The site on this Nostocales DUF4351 domain-containing protein posed a problem of mixed chemistry. Its helices placed nonpolar side chains among lysines, glutamines and acidic residues, so a binder had to cover hydrocarbon without stranding polar groups away from water. All structures and binding outcomes described here were computed, and none was measured.

The target sequence was: MRYITSVERIATEEGLQQGTKQGLIKGIALGLKLNFGDAGTDLLPEIEEIGDVDILSAVLDAIESVDTVEQLRQVYRSNS

The starting binder was a 120-residue nanobody: QVQLQESGGGLVQPGGSLRLSCAASGSFEYLLIMGWYRQAPGKQREQVATIGLAGSANYADSVKGRFTISRDNAKNTVYLQMNSLKPEDTAVYYCNADVLLRSGRLSNSWGQGTQVTVSS

Predicted complex (target, then binder):
Amino acid sequence: MRYITSVERIATEEGLQQGTKQGLIKGIALGLKLNFGDAGTDLLPEIEEIGDVDILSAVLDAIESVDTVEQLRQVYRSNS
Amino acid sequence: QVQLQESGGGLVQPGGSLRLSCAASGSFEYLLIMGWYRQAPGKQREQVATIGLAGSANYADSVKGRFTISRDNAKNTVYLQMNSLKPEDTAVYYCNADVLLRSGRLSNSWGQGTQVTVSS
């Protein structure tokens, strides 16, 4: 349980992060389509490049609150 | 509605190679996530590899370094290059896709499968 549990936890966290990213991408795709149509879904290829699930979660949360696609881009491209 | 058509399965000797293809057709905007799964007789279906829109790939540990997933978005096709094949790779291989439909709905679709047999 000691060291084996730590290794199993790390592997489980990596698998969960990848599954969480896939779920977030599906939710983001639906949210973009519903709120912005094609102007929103055109962002999907660049959003899929994001590896950080916390940023993806922030994008999903912001979809219903921003007024424009460009405001949404600022959620994940604030450093550019 | 999305249809997935697999091809490229067959019989191969251990150490050989095969390339599987899966072409998608239908009324969709994006193939969000495409992947390959396999099922050997008497076993549960297992994930082999998945790939996202931007090419981010994930692999089962048992195939890392031997299999490569890729996609051609212009052809709506996903590929699985299978090298250094082993008898334990023998299975029916299924294509799967998570799809944003042009109607704005999400859909998940499976192909009918293609047999891969690795035998000496």
């Amino acid at each position: 349980m000691r060291y084996i549990t730590s290794v199993e936890r790390i592997a489980t966290e990596e698998g969960l992060q990848q599954g969480t990213k896939q779920g977030l991408i599906k939710g983001i795709a639906l949210g973009l389509k519903l709120n912005f149509g094609d102007a929103g879904t055109d962002l999907l290829p660049e959003i899929e490049e994001i590896g950080d699930v916390d940023i993806l979660s922030a994008v999903l949360d912001a979809i219903e609150s921003v007024d424009t696609v460009e405001q949404l881009r600022q959620v994940y491209r604030s450093n550019s | 509605q999305v249809q997935l058509q697999e091809s490229g399965g067959g019989l191969v000797q251990p150490g050989g190679s095969l390339r599987l293809s899966c072409a998608a057709s239908g009324s969709f905007e994006y193939l969000l996530i495409m992947g390959w799964y396999r099922q050997a007789p008497g076993k549960q279906r297992e994930q082999v590899a998945t790939i996202g829109l931007a090419g981010s790939a994930n692999y089962a540990d048992s195939v890392k370094g031997r299999f490569t997933i890729s996609r051609d978005n212009a052809k709506n096709t996903v590929y699985l290059q299978m090298n250094s094949l082993k008898p334990e790779d023998t299975a029916v291989y299924y294509c799967n896709a998570d799809v944003l439909l042009r109607s704005g709905r999400l859909s998940n679709s499976w192909g009918q499968g293609t047999q891969v047999t690795v035998s000496s």

Residues were numbered sequentially along each chain, without an antibody numbering scheme. Each mutant was compared with the parent sequence, meaning the best design up to that point.

The substitution E29→D in CDR1 left predicted binding about the same. Glutamate had formed a salt bridge with target K33 and had touched and hydrogen-bonded to target T41. The shorter aspartate lost T41 but kept the salt bridge, and it still lay near the like charge of target D38. Reaching T41 from here seemed to matter little, and the parent sequence was retained.

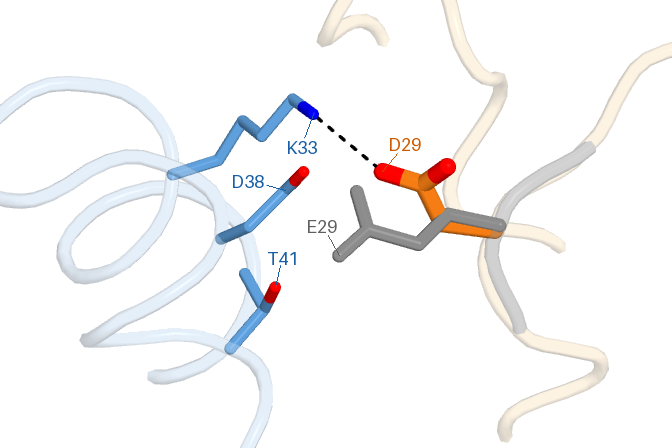
E29→D near target K33, D38 and T41, with the old side chain gray, the new one orange and target residues blue. Here and below, any dashes link polar atoms that lie close in one sampled model; the text follows the consensus of the predictions, so the two can differ.

Y30→F, also in CDR1, produced a large predicted loss. Tyrosine had lain against target T41, L44 and P45 and hydrogen-bonded to the T41 backbone. Phenylalanine, lacking the hydroxyl, lost that bond and the P45 contact, which suggested that the hydroxyl anchored the ring.

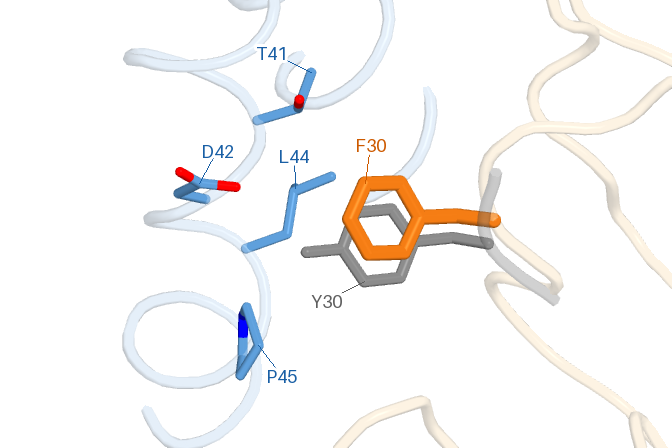
Y30→F beside target T41, D42, L44 and P45.

In CDR2, the L53→F mutant ranked far lower. Leucine had rested on target L44 and E48, whereas phenylalanine lay against P45 and made a backbone hydrogen bond to E48. Binder A54 also lost touch with target E49, so the larger ring may have disturbed the seating of the loop.

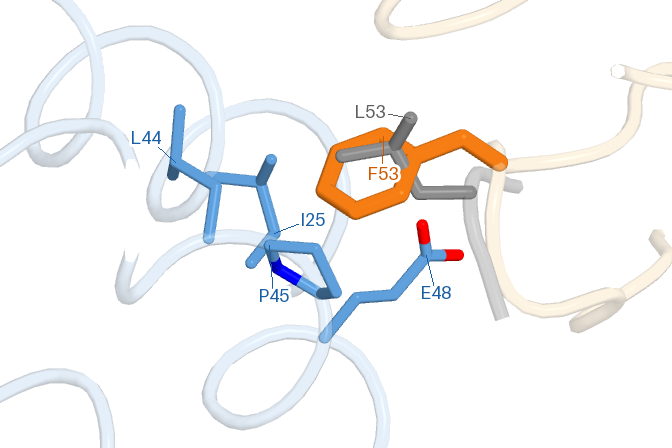
L53→F with target I25, L44, P45 and E48.

The CDR3 mutant L100→S was predicted to bind more weakly. Leucine had contacted target T41, but the binder now adopted a different pose, with serine touching and hydrogen-bonding to target D61, outside the original site. A small polar side chain apparently could not stand in for leucine's nonpolar surface.

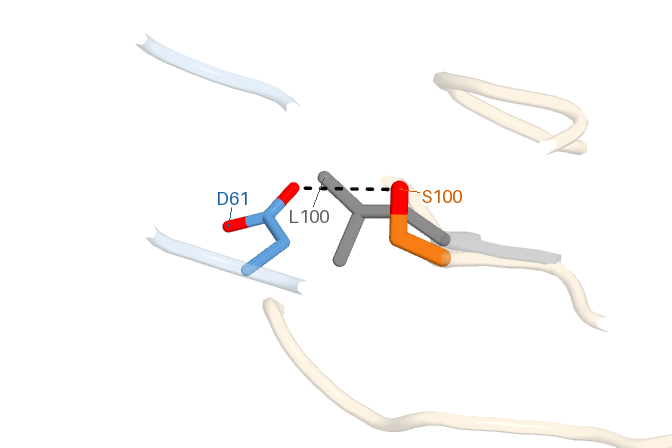
L100→S near target D61, with the old binder laid onto the new pose.

G104→M, further along CDR3, scored far below the parent sequence. Glycine had only grazed target L30 and K33, and the mutant could not be placed on the target with confidence. A long side chain may have lacked room, although there were no reliable contacts to confirm this.

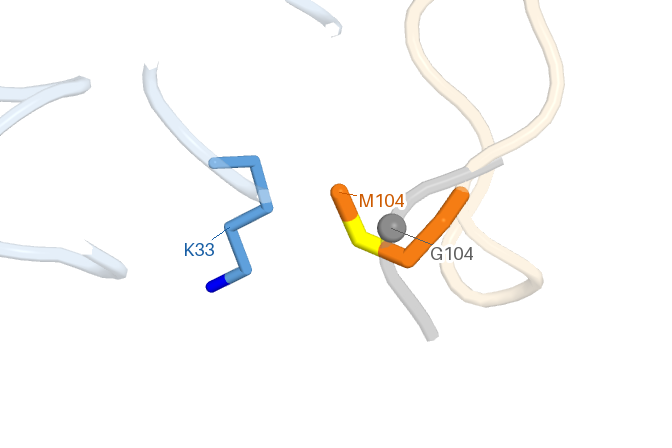
G104→M beside target K33.

With L100→I, predicted binding was much weaker. Leucine's contact with target T41 gave way to an uncertain binding arrangement. Isoleucine is equally large and nonpolar but branches nearer the backbone, so this position probably depended on shape as well as hydrophobicity.

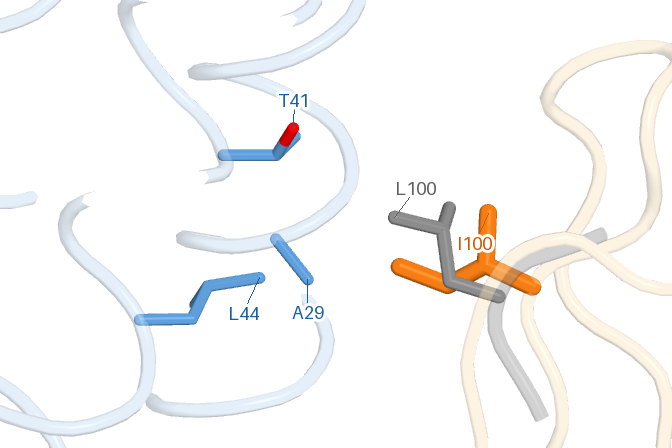
L100→I laid onto the earlier design's pose, with target A29, T41 and L44.

The CDR1 substitution I33→Y gave a predicted gain. Isoleucine had touched only target Q22, while tyrosine extended across Q22, I25 and E48 and hydrogen-bonded to E48. Binder S56 also gained a hydrogen bond to E48, and binder L53 reached target P45. A ring with a polar tip appeared well suited to a nonpolar patch bordered by a carboxylate. This mutant became the parent sequence.

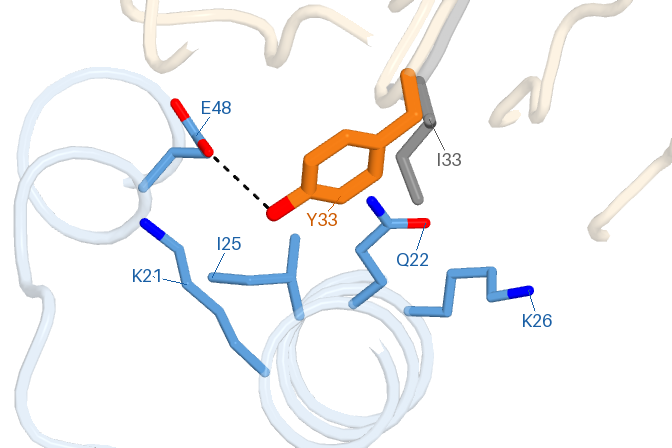
I33→Y among target K21, Q22, I25, K26 and E48.

S103→T in CDR3 ranked level with the new parent sequence and was not kept. Neither serine nor threonine made a lasting contact with the target, so the added methyl group presumably had nothing to engage.

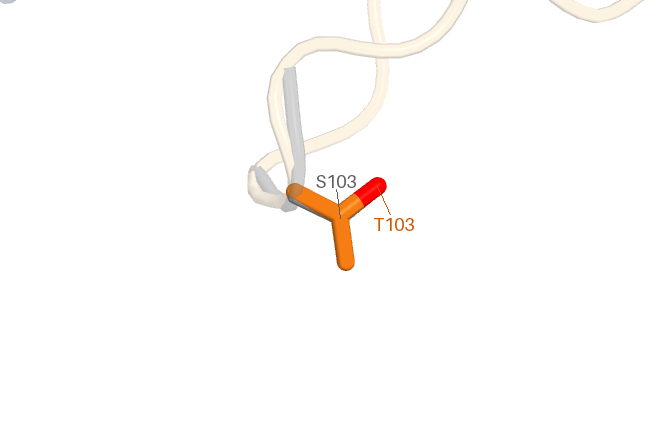
S103→T, with no target residue close enough to be drawn.

The Y33→E mutant scored below the parent sequence. Glutamate kept target Q22 but gave up tyrosine's contacts with I25 and E48, including the hydrogen bond. Binder S56 lost its bond to E48, and binder L32 parted from target A29. A carboxylate was probably a poor partner for both the nonpolar I25 and the acidic E48.

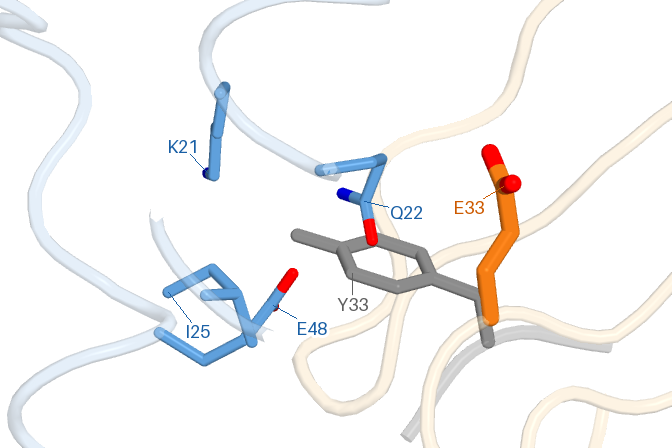
Y33→E with target K21, Q22, I25 and E48.

Y33→A was predicted to bind far more weakly. Alanine touched only target Q22, and the hydrogen bonds from binder positions 33 and 56 to target E48 both disappeared. A methyl group seemed too small to span the surface that tyrosine had covered.

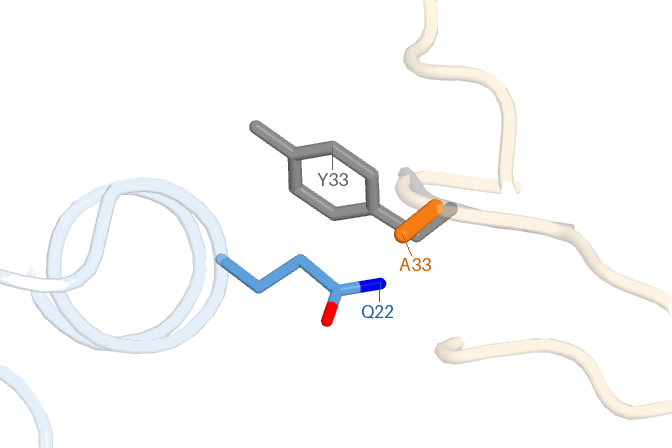
Y33→A near target Q22, with the old binder laid onto the new pose.

For Y33→F, the result was a predicted loss. The ring still met target Q22 and I25, but it no longer touched or hydrogen-bonded to E48, and binder S56 lost its bond too. Because only the hydroxyl had been removed, the comparison implied that tyrosine's advantage rested partly on its polar tip. Y33 stayed.

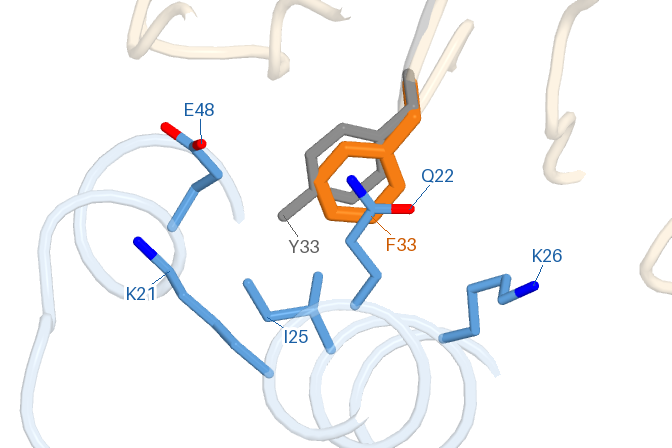
Y33→F among target K21, Q22, I25, K26 and E48.

Predicted binding was essentially unchanged by L53→I. Isoleucine matched leucine's contacts with target L44, P45 and E48 and added a backbone hydrogen bond to E48, while binder Y33 stopped resting against that residue. The position appeared to accept either aliphatic isomer, and leucine was kept.

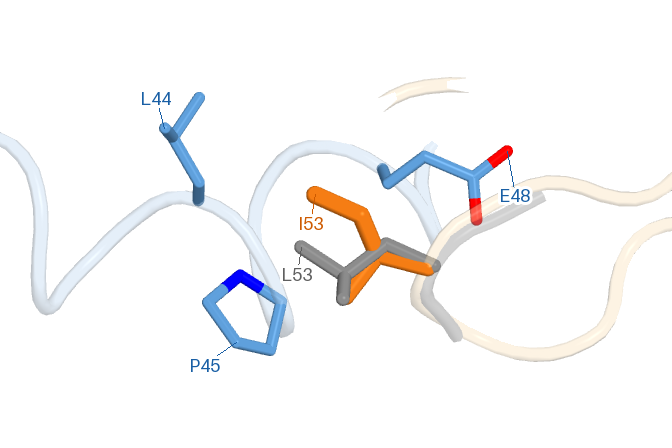
L53→I against target L44, P45 and E48.

The G104→A mutant ranked higher than the parent sequence. Alanine lightly brushed target L34 as well as the L30 and K33 that glycine had grazed, and binder L100 gained contacts with target A29 and K33. A methyl group may have fitted where methionine could not, or steadied CDR3 by restricting its backbone. The substitution was carried forward alongside Y33.

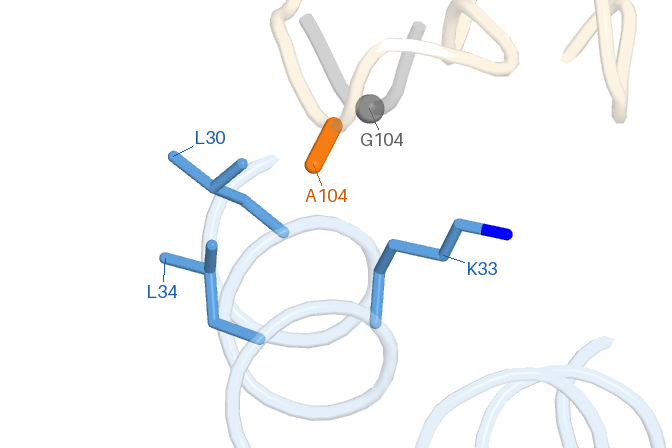
G104→A near target L30, K33 and L34.

N58→D in CDR2 led to weaker predicted binding. Both side chains touched target Q18, but binder Y33 no longer rested against target E48, and binder L100 lost target K33. The added negative charge may have been unfavorable, though the unchanged local contact did not explain the result.

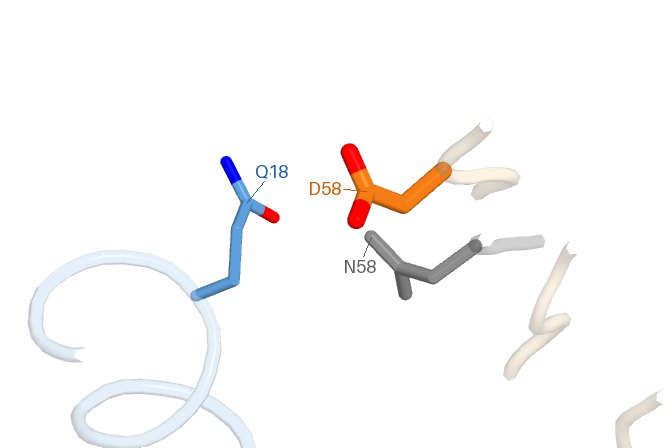
N58→D beside target Q18.

Introduced into the parent sequence carrying Y33 and A104, L53→F again scored far lower. This time phenylalanine preserved leucine's contacts with target L44, P45 and E48, and binder L100 gained target L30. However, binder Y33 lost both its contact and its hydrogen bond with E48, and binder A54 again left target E49. In both backgrounds, the ring seemed to be accommodated at its neighbors' expense.

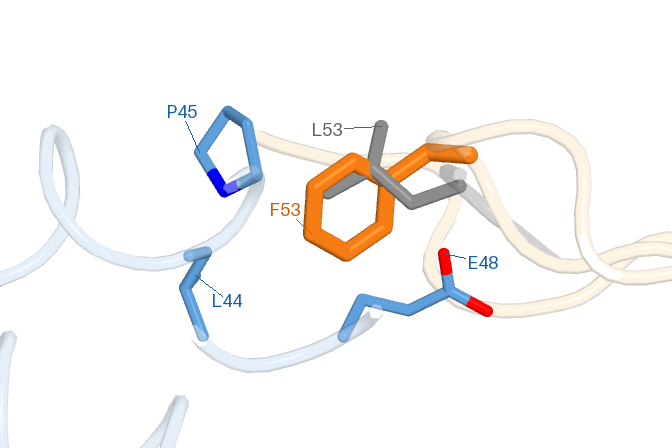
L53→F in the later parent sequence, with target L44, P45 and E48.

A large predicted loss followed L32→Y in CDR1. Leucine had fitted against target K26 and A29, whereas the tyrosine mutant yielded no trustworthy pose. Crowding against the helix by the bulkier ring was a plausible but unconfirmed cause.

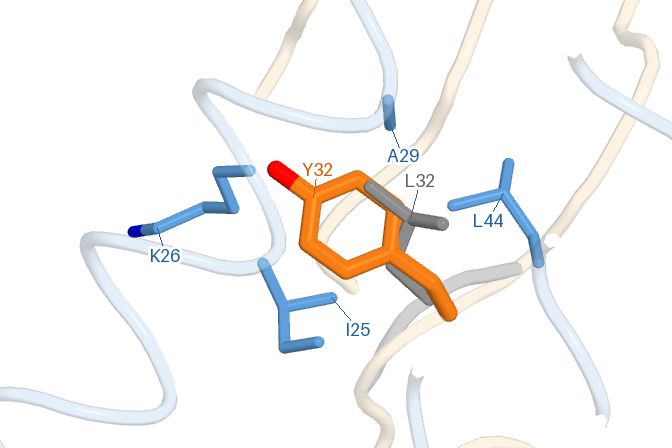
L32→Y laid onto the earlier design's pose, with target I25, K26, A29 and L44.

The best design overall was I33→Y/G104→A, which ranked far above the starting nanobody and had a confidently predicted interface.

Its sequence was: QVQLQESGGGLVQPGGSLRLSCAASGSFEYLLYMGWYRQAPGKQREQVATIGLAGSANYADSVKGRFTISRDNAKNTVYLQMNSLKPEDTAVYYCNADVLLRSARLSNSWGQGTQVTVSS

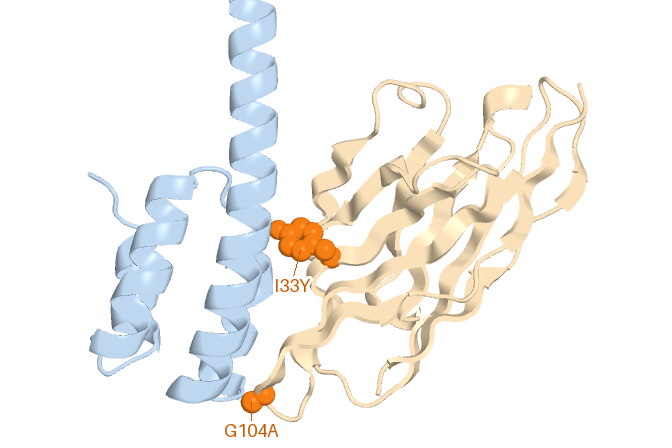
The final complex, with the target pale blue, the binder pale orange and side chains differing from the start as orange spheres.

The predictions favored tyrosines at binder positions 30 and 33, each laying a ring on the target and offering a hydroxyl, to the T41 backbone and to E48 respectively. Around them, they favored aliphatic side chains of the appropriate shape: leucine at binder 32 against target K26 and A29, leucine or isoleucine at 53 against L44, P45 and E48, and leucine at 100 against A29 and K33. Alanine was preferred at 104 and neutral asparagine at 58, while either acidic residue at 29 paired with target K33. The modelled interface also included a salt bridge from binder D98 to target K26 and hydrogen bonds from binder A54 and S56 to target E48, although these binder positions were never varied. The changes to avoid, on these predictions, were loss of either tyrosine hydroxyl, a small or acidic residue at 33, aromatic bulk at 32 or 53, serine or isoleucine at 100, a long side chain at 104 and aspartate at 58.